Tuning a minibinder against a JAB domain-containing protein

The target is a JAB domain-containing protein from Alteromonas.

Target sequence, possibly a single domain: MHDLMFTLPNGRYLLVPSHVITTMQQYRQLKSTSKEQGGILMGVMRAERDEQVSVDNPPCIEVLSVTEPCRHDYATNTRFVRRCEHHLADMKNPAKTYKDLIYLGEWHTHPEDNPLPSRMDLRSWRKAFMNKLAIVVIVGRETNWWGLWADNKVIPIDKLHEF

Starting binder sequence: MSEKEKEEIEEIKKLVERMLERQGVSEAEKEEVRRRVEDIIEDKRFPLAAPILLKMLEEAEKGEAFTDEDVFKFIFLMSRRSRRYYRR

Structure prediction before any mutation:
Amino acid sequence: MHDLMFTLPNGRYLLVPSHVITTMQQYRQLKSTSKEQGGILMGVMRAERDEQVSVDNPPCIEVLSVTEPCRHDYATNTRFVRRCEHHLADMKNPAKTYKDLIYLGEWHTHPEDNPLPSRMDLRSWRKAFMNKLAIVVIVGRETNWWGLWADNKVIPIDKLHEF
Amino acid sequence: MSEKEKEEIEEIKKLVERMLERQGVSEAEKEEVRRRVEDIIEDKRFPLAAPILLKMLEEAEKGEAFTDEDVFKFIFLMSRRSRRYYRR
Repeated sequence: MHDLMFTLPNGRYLLVPSHVITTMQQYRQLKSTSKEQGGILMGVMRAERDEQVSVDNPPCIEVLSVTEPCRHDYATNTRFVRRCEHHLADMKNPAKTYKDLIYLGEWHTHPEDNPLPSRMDLRSWRKAFMNKLAIVVIVGRETNWWGLWADNKVIPIDKLHEF
Repeated sequence: MSEKEKEEIEEIKKLVERMLERQGVSEAEKEEVRRRVEDIIEDKRFPLAAPILLKMLEEAEKGEAFTDEDVFKFIFLMSRRSRRYYRR
């Protein structure tokens, strides 16, 4: 399995280790009865001192880990709501895995092969990430869709290379 | 530090030196690049940067997915320049 590098605006990078990808992909909705699953992305951002962060000037980002759904989360085949406190507790206690982890964004699954954001996804992201920068991931049956949320909108981001 | 990590670091340095020779940059520029590479290797907060740099260097030397210019851009962006991290 490959580590991934994505291009962000202004020549910046998003780096994603293979284990993050495989963790999310284990929740693919492969059957008609499969429930939507999800979690949060944790990692680090780097920018120059005093640099203003925007959709046209994002930081470089490395995803270091994700949280996984648990039995206390609410899920249907089209909806996922995080209720388990471990999603937030893992973020607040990053010393378990990596020092200085921060909340980067969220991931969730779709039942289609090659997903695109829905109106519901956009509404959810606006509520969660109003006036913030985030990485969002939709895990499909065959491909994943990756987006940069910034300036209260989402743009698709392109995979540059698999290592 | 494990032997595997020492081998990775030495390979990165070797490939960087070959890239610098290919590009014919000044000695001052070579020293700047070496310093930034050390910063990438030592930065515990961004552990994926060094192994990715190694693979980019390998690809660039073979003339495959990356150019030497791509490697220089990666080195300059991923070395220590940040003072503030975005937080929620």

Nothing here is measured in a lab: all structures and binding effects are computational predictions.

The starting binder is our first template, the design each variant is built on and compared with. We begin with M to R at position 78 and R to S at position 88. M78, in helix 4, touches target R46 and C60, while the terminal R88 rests against target Y103 and K132. The pair is predicted to be deleterious. R78 forms a salt bridge with target E62 but sits near the positive R46, and S88 has no stable partner. Repulsion or a looser tail may outweigh the new bridge.

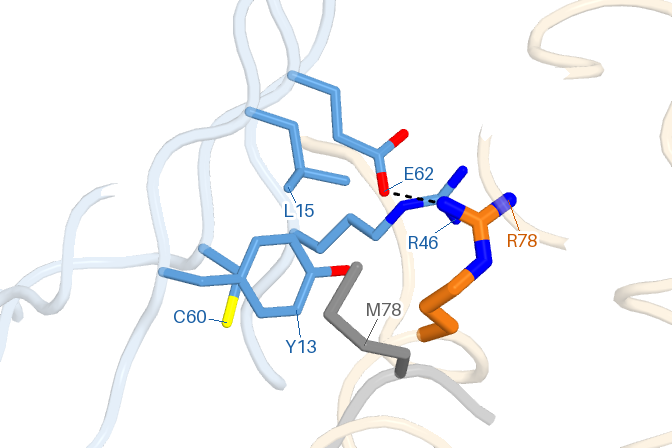
M to R at position 78, with the old side chain gray, the new one orange, and target Y13, R46, C60 and E62 blue. In every panel, a dashed line is a polar contact in that particular model; the discussion ignores those that don't recur across predictions.

Next come R to Y at position 81, a loop site grazing target A47, E48 and R49, and Y to I at position 85, a strand site lying against target M45. The prediction is strongly deleterious. The binder cannot be placed reliably, so contacts offer no explanation.

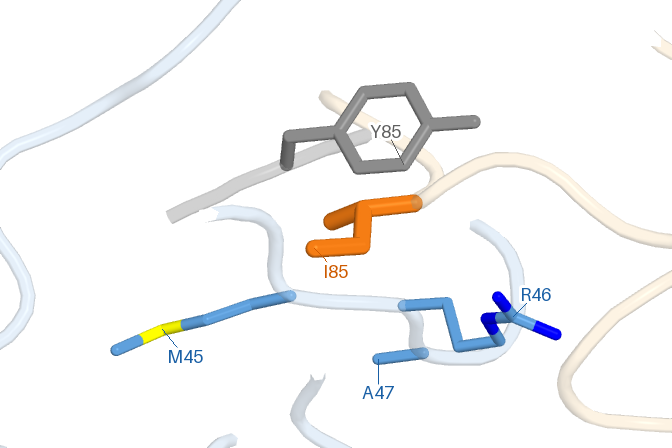
Y to I at position 85, overlaid on the template's pose beside target M45, R46 and A47.

Another variant combines A to F at position 49 with L to V at position 77. A49, in helix 3, skims target L15, R46 and E62, and L77, in helix 4, touches target Y13. This is predicted to be highly deleterious. F49 now presses on those three neighbors, V77 trades Y13 for target C60, and binder F46 and P47 lose some packing. The added ring may displace their loop.

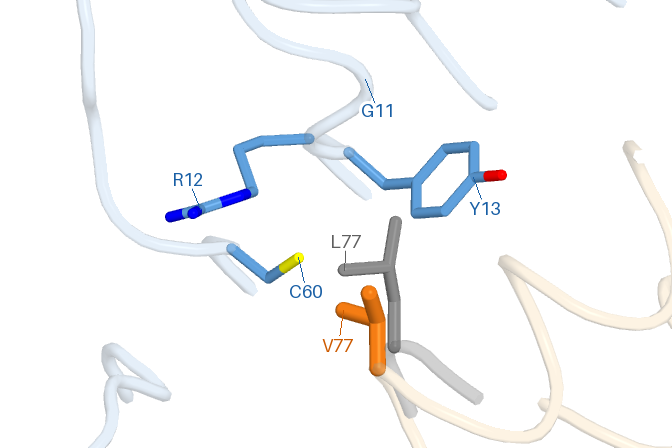
L to V at position 77, with target R12, Y13 and C60.

A to V at position 49 enlarges the same lightly engaged alanine, while R to P at position 88 replaces the arginine on target Y103 and K132. A large deleterious effect is predicted, with no dependable bound structure. Valine is a poor helix former and proline restricts the backbone, so either could contribute.

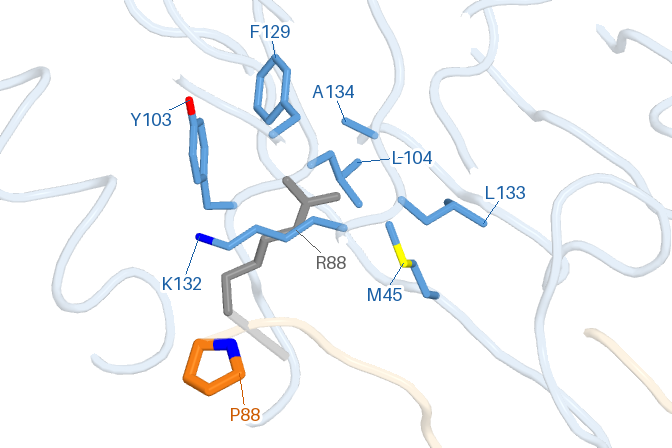
R to P at position 88, with target M45, Y103 and K132.

M to W at position 56 alters a helix 3 residue touching target M5 and F163. It comes with R to H at position 84, a strand site without a regular partner. Together they are predicted to be markedly deleterious. W56 additionally reaches target Y13 and L160, and H84 meets target R49, but binder F66 loses M5 and F163. The tryptophan may be crowding out a useful neighbor.

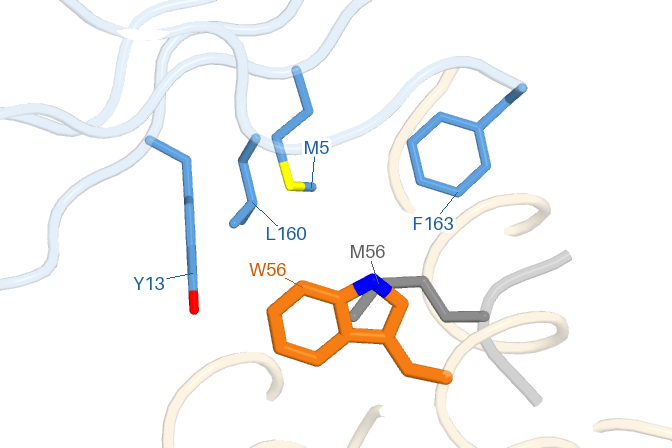
M to W at position 56, with target M5, Y13, L160 and F163.

Within helix 3, the next variant makes L to Y at position 48 and I to L at position 52. L48 nestles against target L15, V16, P17 and E62, and its backbone hydrogen-bonds to E62. I52 touches target L15 and F163. The result is predicted to be severely deleterious, and the binder's placement is uncertain. Tyrosine may be too large or polar for the leucine's site.

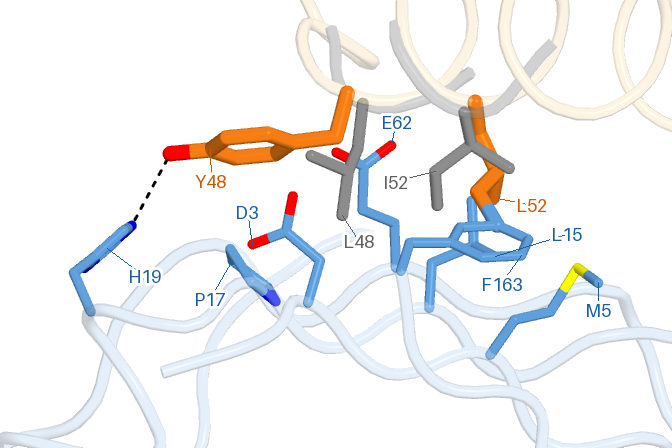
L to Y at position 48 and I to L at position 52, with target L15, P17, E62 and F163.

In the binder's strand, R to A at position 83 removes a side chain lying against target R49, and R to V at position 84 replaces one with no lasting contact. The combination is predicted to be beneficial, and it becomes the template. The new contacts are faint: A83 brushes target M45, R46 and A47, and V84 brushes target M45 and D100. Less positive charge near the target's arginines could help, as could valine's preference for strands.

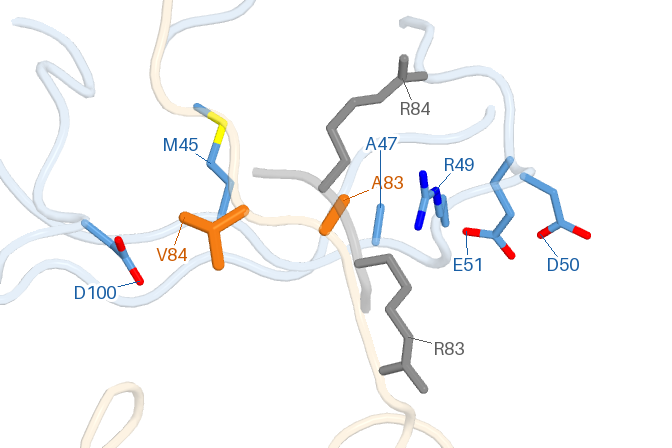
R to A at position 83 and R to V at position 84, with target M45, A47, R49 and D100.

Onto this template go K to V at position 44 and E to N at position 59. K44, in a loop, just reaches target Y98, while E59, in helix 3, hydrogen-bonds to target H161. These mutations are predicted to be strongly deleterious. No trustworthy complex emerges, though the shorter asparagine might fall short of H161.

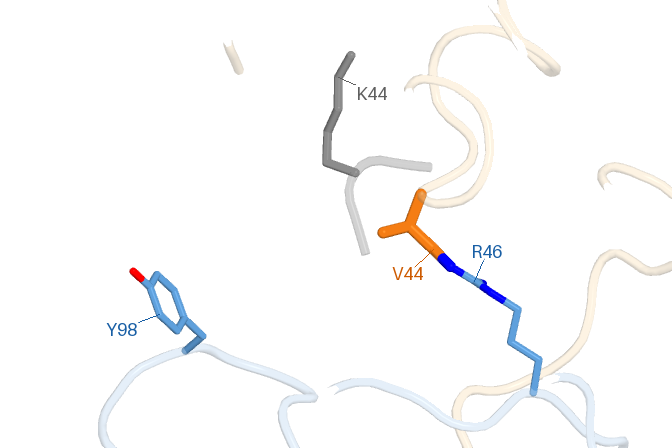
K to V at position 44, with target R46 and Y98.

E to N at position 59 appears again, now with F to N at position 66. Both original residues contact target H161, and the loop residue F66 also covers target M5 and F163. The predicted effect is very deleterious, leaving the binding geometry unresolved. A small polar amide is probably a poor substitute for a ring on this greasy patch, but the shared mutation at 59 is also suspect.

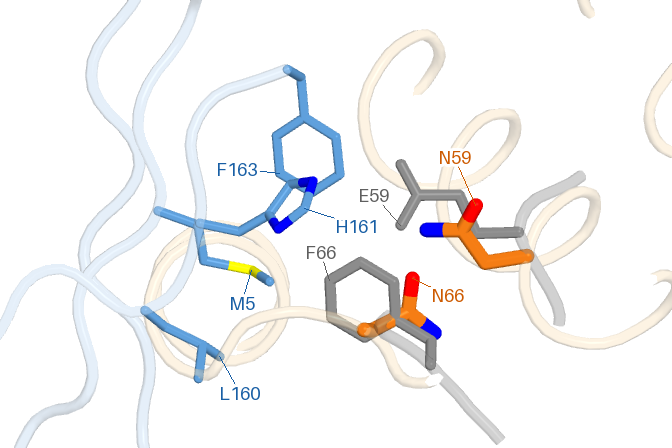
F to N at position 66 and E to N at position 59, overlaid on the template's pose near target M5, H161 and F163.

The following variant has M to W at position 78 and Y to V at position 85. M78 touches target C60 and hydrogen-bonds through its backbone to target R46, while Y85 lies on target M45 and V53. It is predicted to be highly deleterious. With no reliable structure, one guess is that rigid tryptophan cannot fit where flexible methionine does.

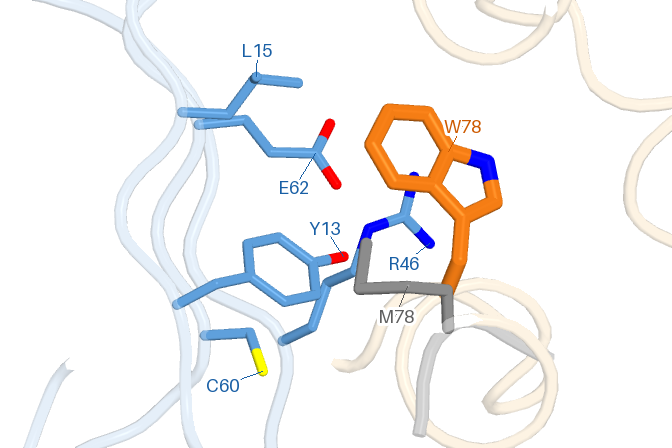
M to W at position 78, with target Y13, R46 and C60.

Y to V at position 85, the site on target M45 and V53, is then paired with D to I at position 70, a helix 4 site grazing target Y13. This is predicted to be deleterious, though less so than the previous pair. I70 remains peripheral, and V85 makes no sustained contact. Valine probably lacks the reach of the tyrosine ring.

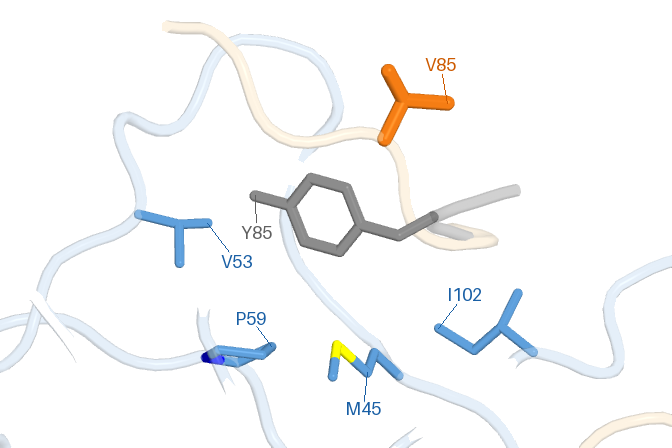
Y to V at position 85, with target M45, V53 and I102.

Now L to I at position 48 joins E to N at position 59. In this template L48 contacts target D3, L15, V16, P17 and E62, and E59 bonds to target H161. The prediction is sharply deleterious, with no settled binding mode. Isoleucine's branching may fit badly, but every variant carrying N59 fares this poorly, so the blame is unclear.

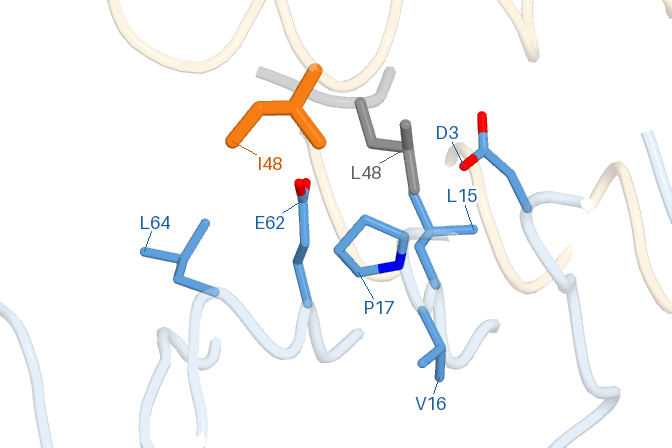
L to I at position 48, overlaid on the template's pose among target L15, V16, P17 and E62.

L to N at position 48 puts an amide in that same site, alongside Y to L at position 85, over target M45 and V53. These are predicted to be strongly deleterious. N48 keeps the backbone bond to target E62 and adds a hydrogen bond to the backbone of target V63, but its packing shrinks to P17. L85 only skims target M45 and I102. A new polar bond apparently cannot repay the lost nonpolar contact.

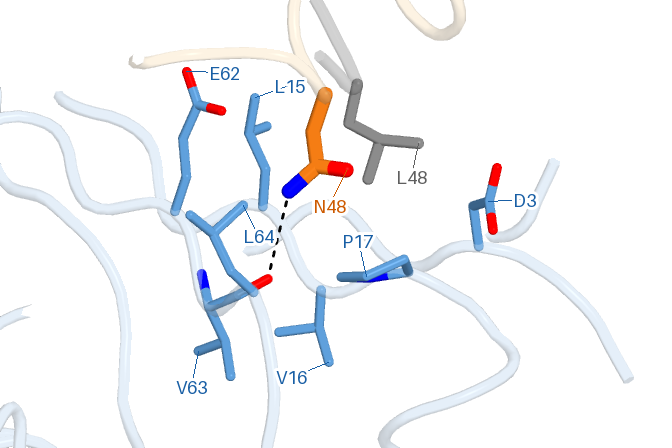
L to N at position 48, with target L15, P17, E62 and V63.

Two rings are replaced by F to D at position 66 and Y to P at position 85. The first sits on target M5, H161 and F163, the second on target M45 and V53. A heavily deleterious outcome is predicted, and the complex cannot be modelled with confidence. Charge on a nonpolar patch and proline in a strand are both plausible causes.

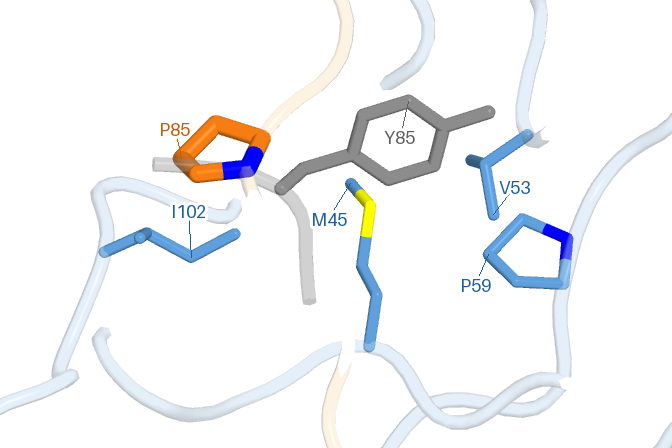
Y to P at position 85, overlaid on the template's pose beside target M45, V53 and I102.

Next are L to K at position 77, where leucine touches target Y13, and S to N at position 82, a loop site brushing target R46, A47 and E48. This variant is predicted to be beneficial and takes over as the template. K77 lies along target R12, Y13 and C60 and makes a backbone hydrogen bond to target R46, while N82 stays marginal. Binder I52, M78 and A83 also gain packing. Lysine's long, flexible chain may fit well enough to offset the like charge of R12, although neither mutation is tested alone.

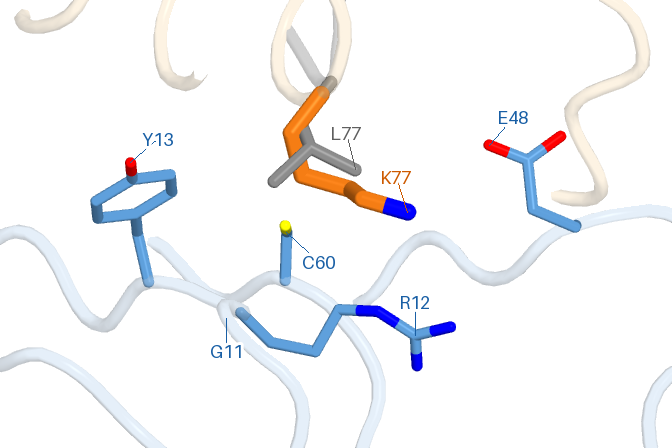
L to K at position 77, with target R12, Y13 and C60.

The updated template receives I to L at position 52, which contacts target M5, L15 and F163, and R to D at position 80, a loop site grazing target R46. The change is predicted to be neutral, so the template stays. L52 keeps the same partners, and D80 gains a backbone hydrogen bond to R46 but approaches the negative target E48. Binder F46 and L48 gain packing as M56 and F66 lose some, so the effects may cancel. Leucine's apparent tolerance here points toward Y48 as the trouble in their earlier pairing.

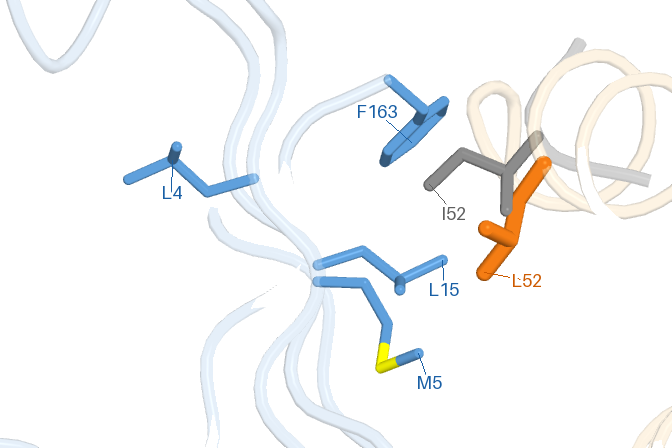
I to L at position 52, with target M5, L15 and F163.

The best design overall carries K77, N82, A83 and V84. Together these mutations are predicted to be strongly beneficial relative to the start, and the interface is modelled with confidence.

Final binder sequence: MSEKEKEEIEEIKKLVERMLERQGVSEAEKEEVRRRVEDIIEDKRFPLAAPILLKMLEEAEKGEAFTDEDVFKFIFKMSRRNAVYYRR

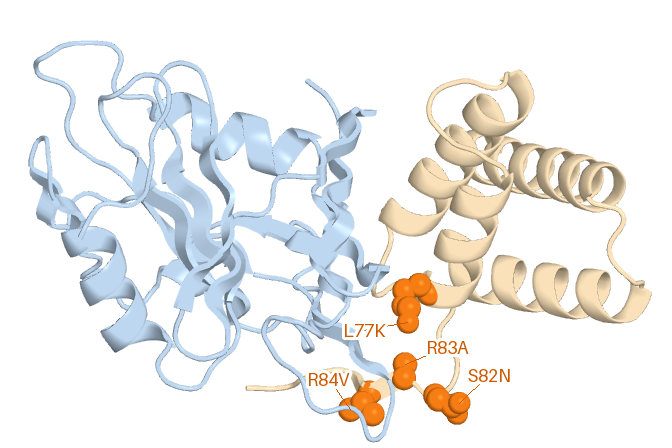
The final complex, with the target pale blue, the binder pale orange and the mutated side chains as orange spheres.

The predictions favor a binder that covers the target's strands with well-fitted nonpolar side chains. Binder L48 sits on target L15, V16 and P17, with a backbone bond to E62. Aliphatic I52 and M56 and aromatic F66 share target M5 and F163. The rings of binder F46 and F74 extend the cover to target V44 and Y13, respectively.

Near target Y13 and C60, the favored binder residues are the long, flexible K77 and M78. The strand does best with A83, V84 and aromatic Y85, and the backbones of V84 and Y86 pair with target A47 and M45. Salt bridges join binder D43 to target R46, and binder R45 and R87 to target D100.

Because mutations come in pairs, the warnings are inferences. The predictions favor keeping binder L48, E59 and Y85, and avoiding extra bulk at 49 and 56, polar residues at 66, arginine or tryptophan at 78, and paired arginines at 83 and 84.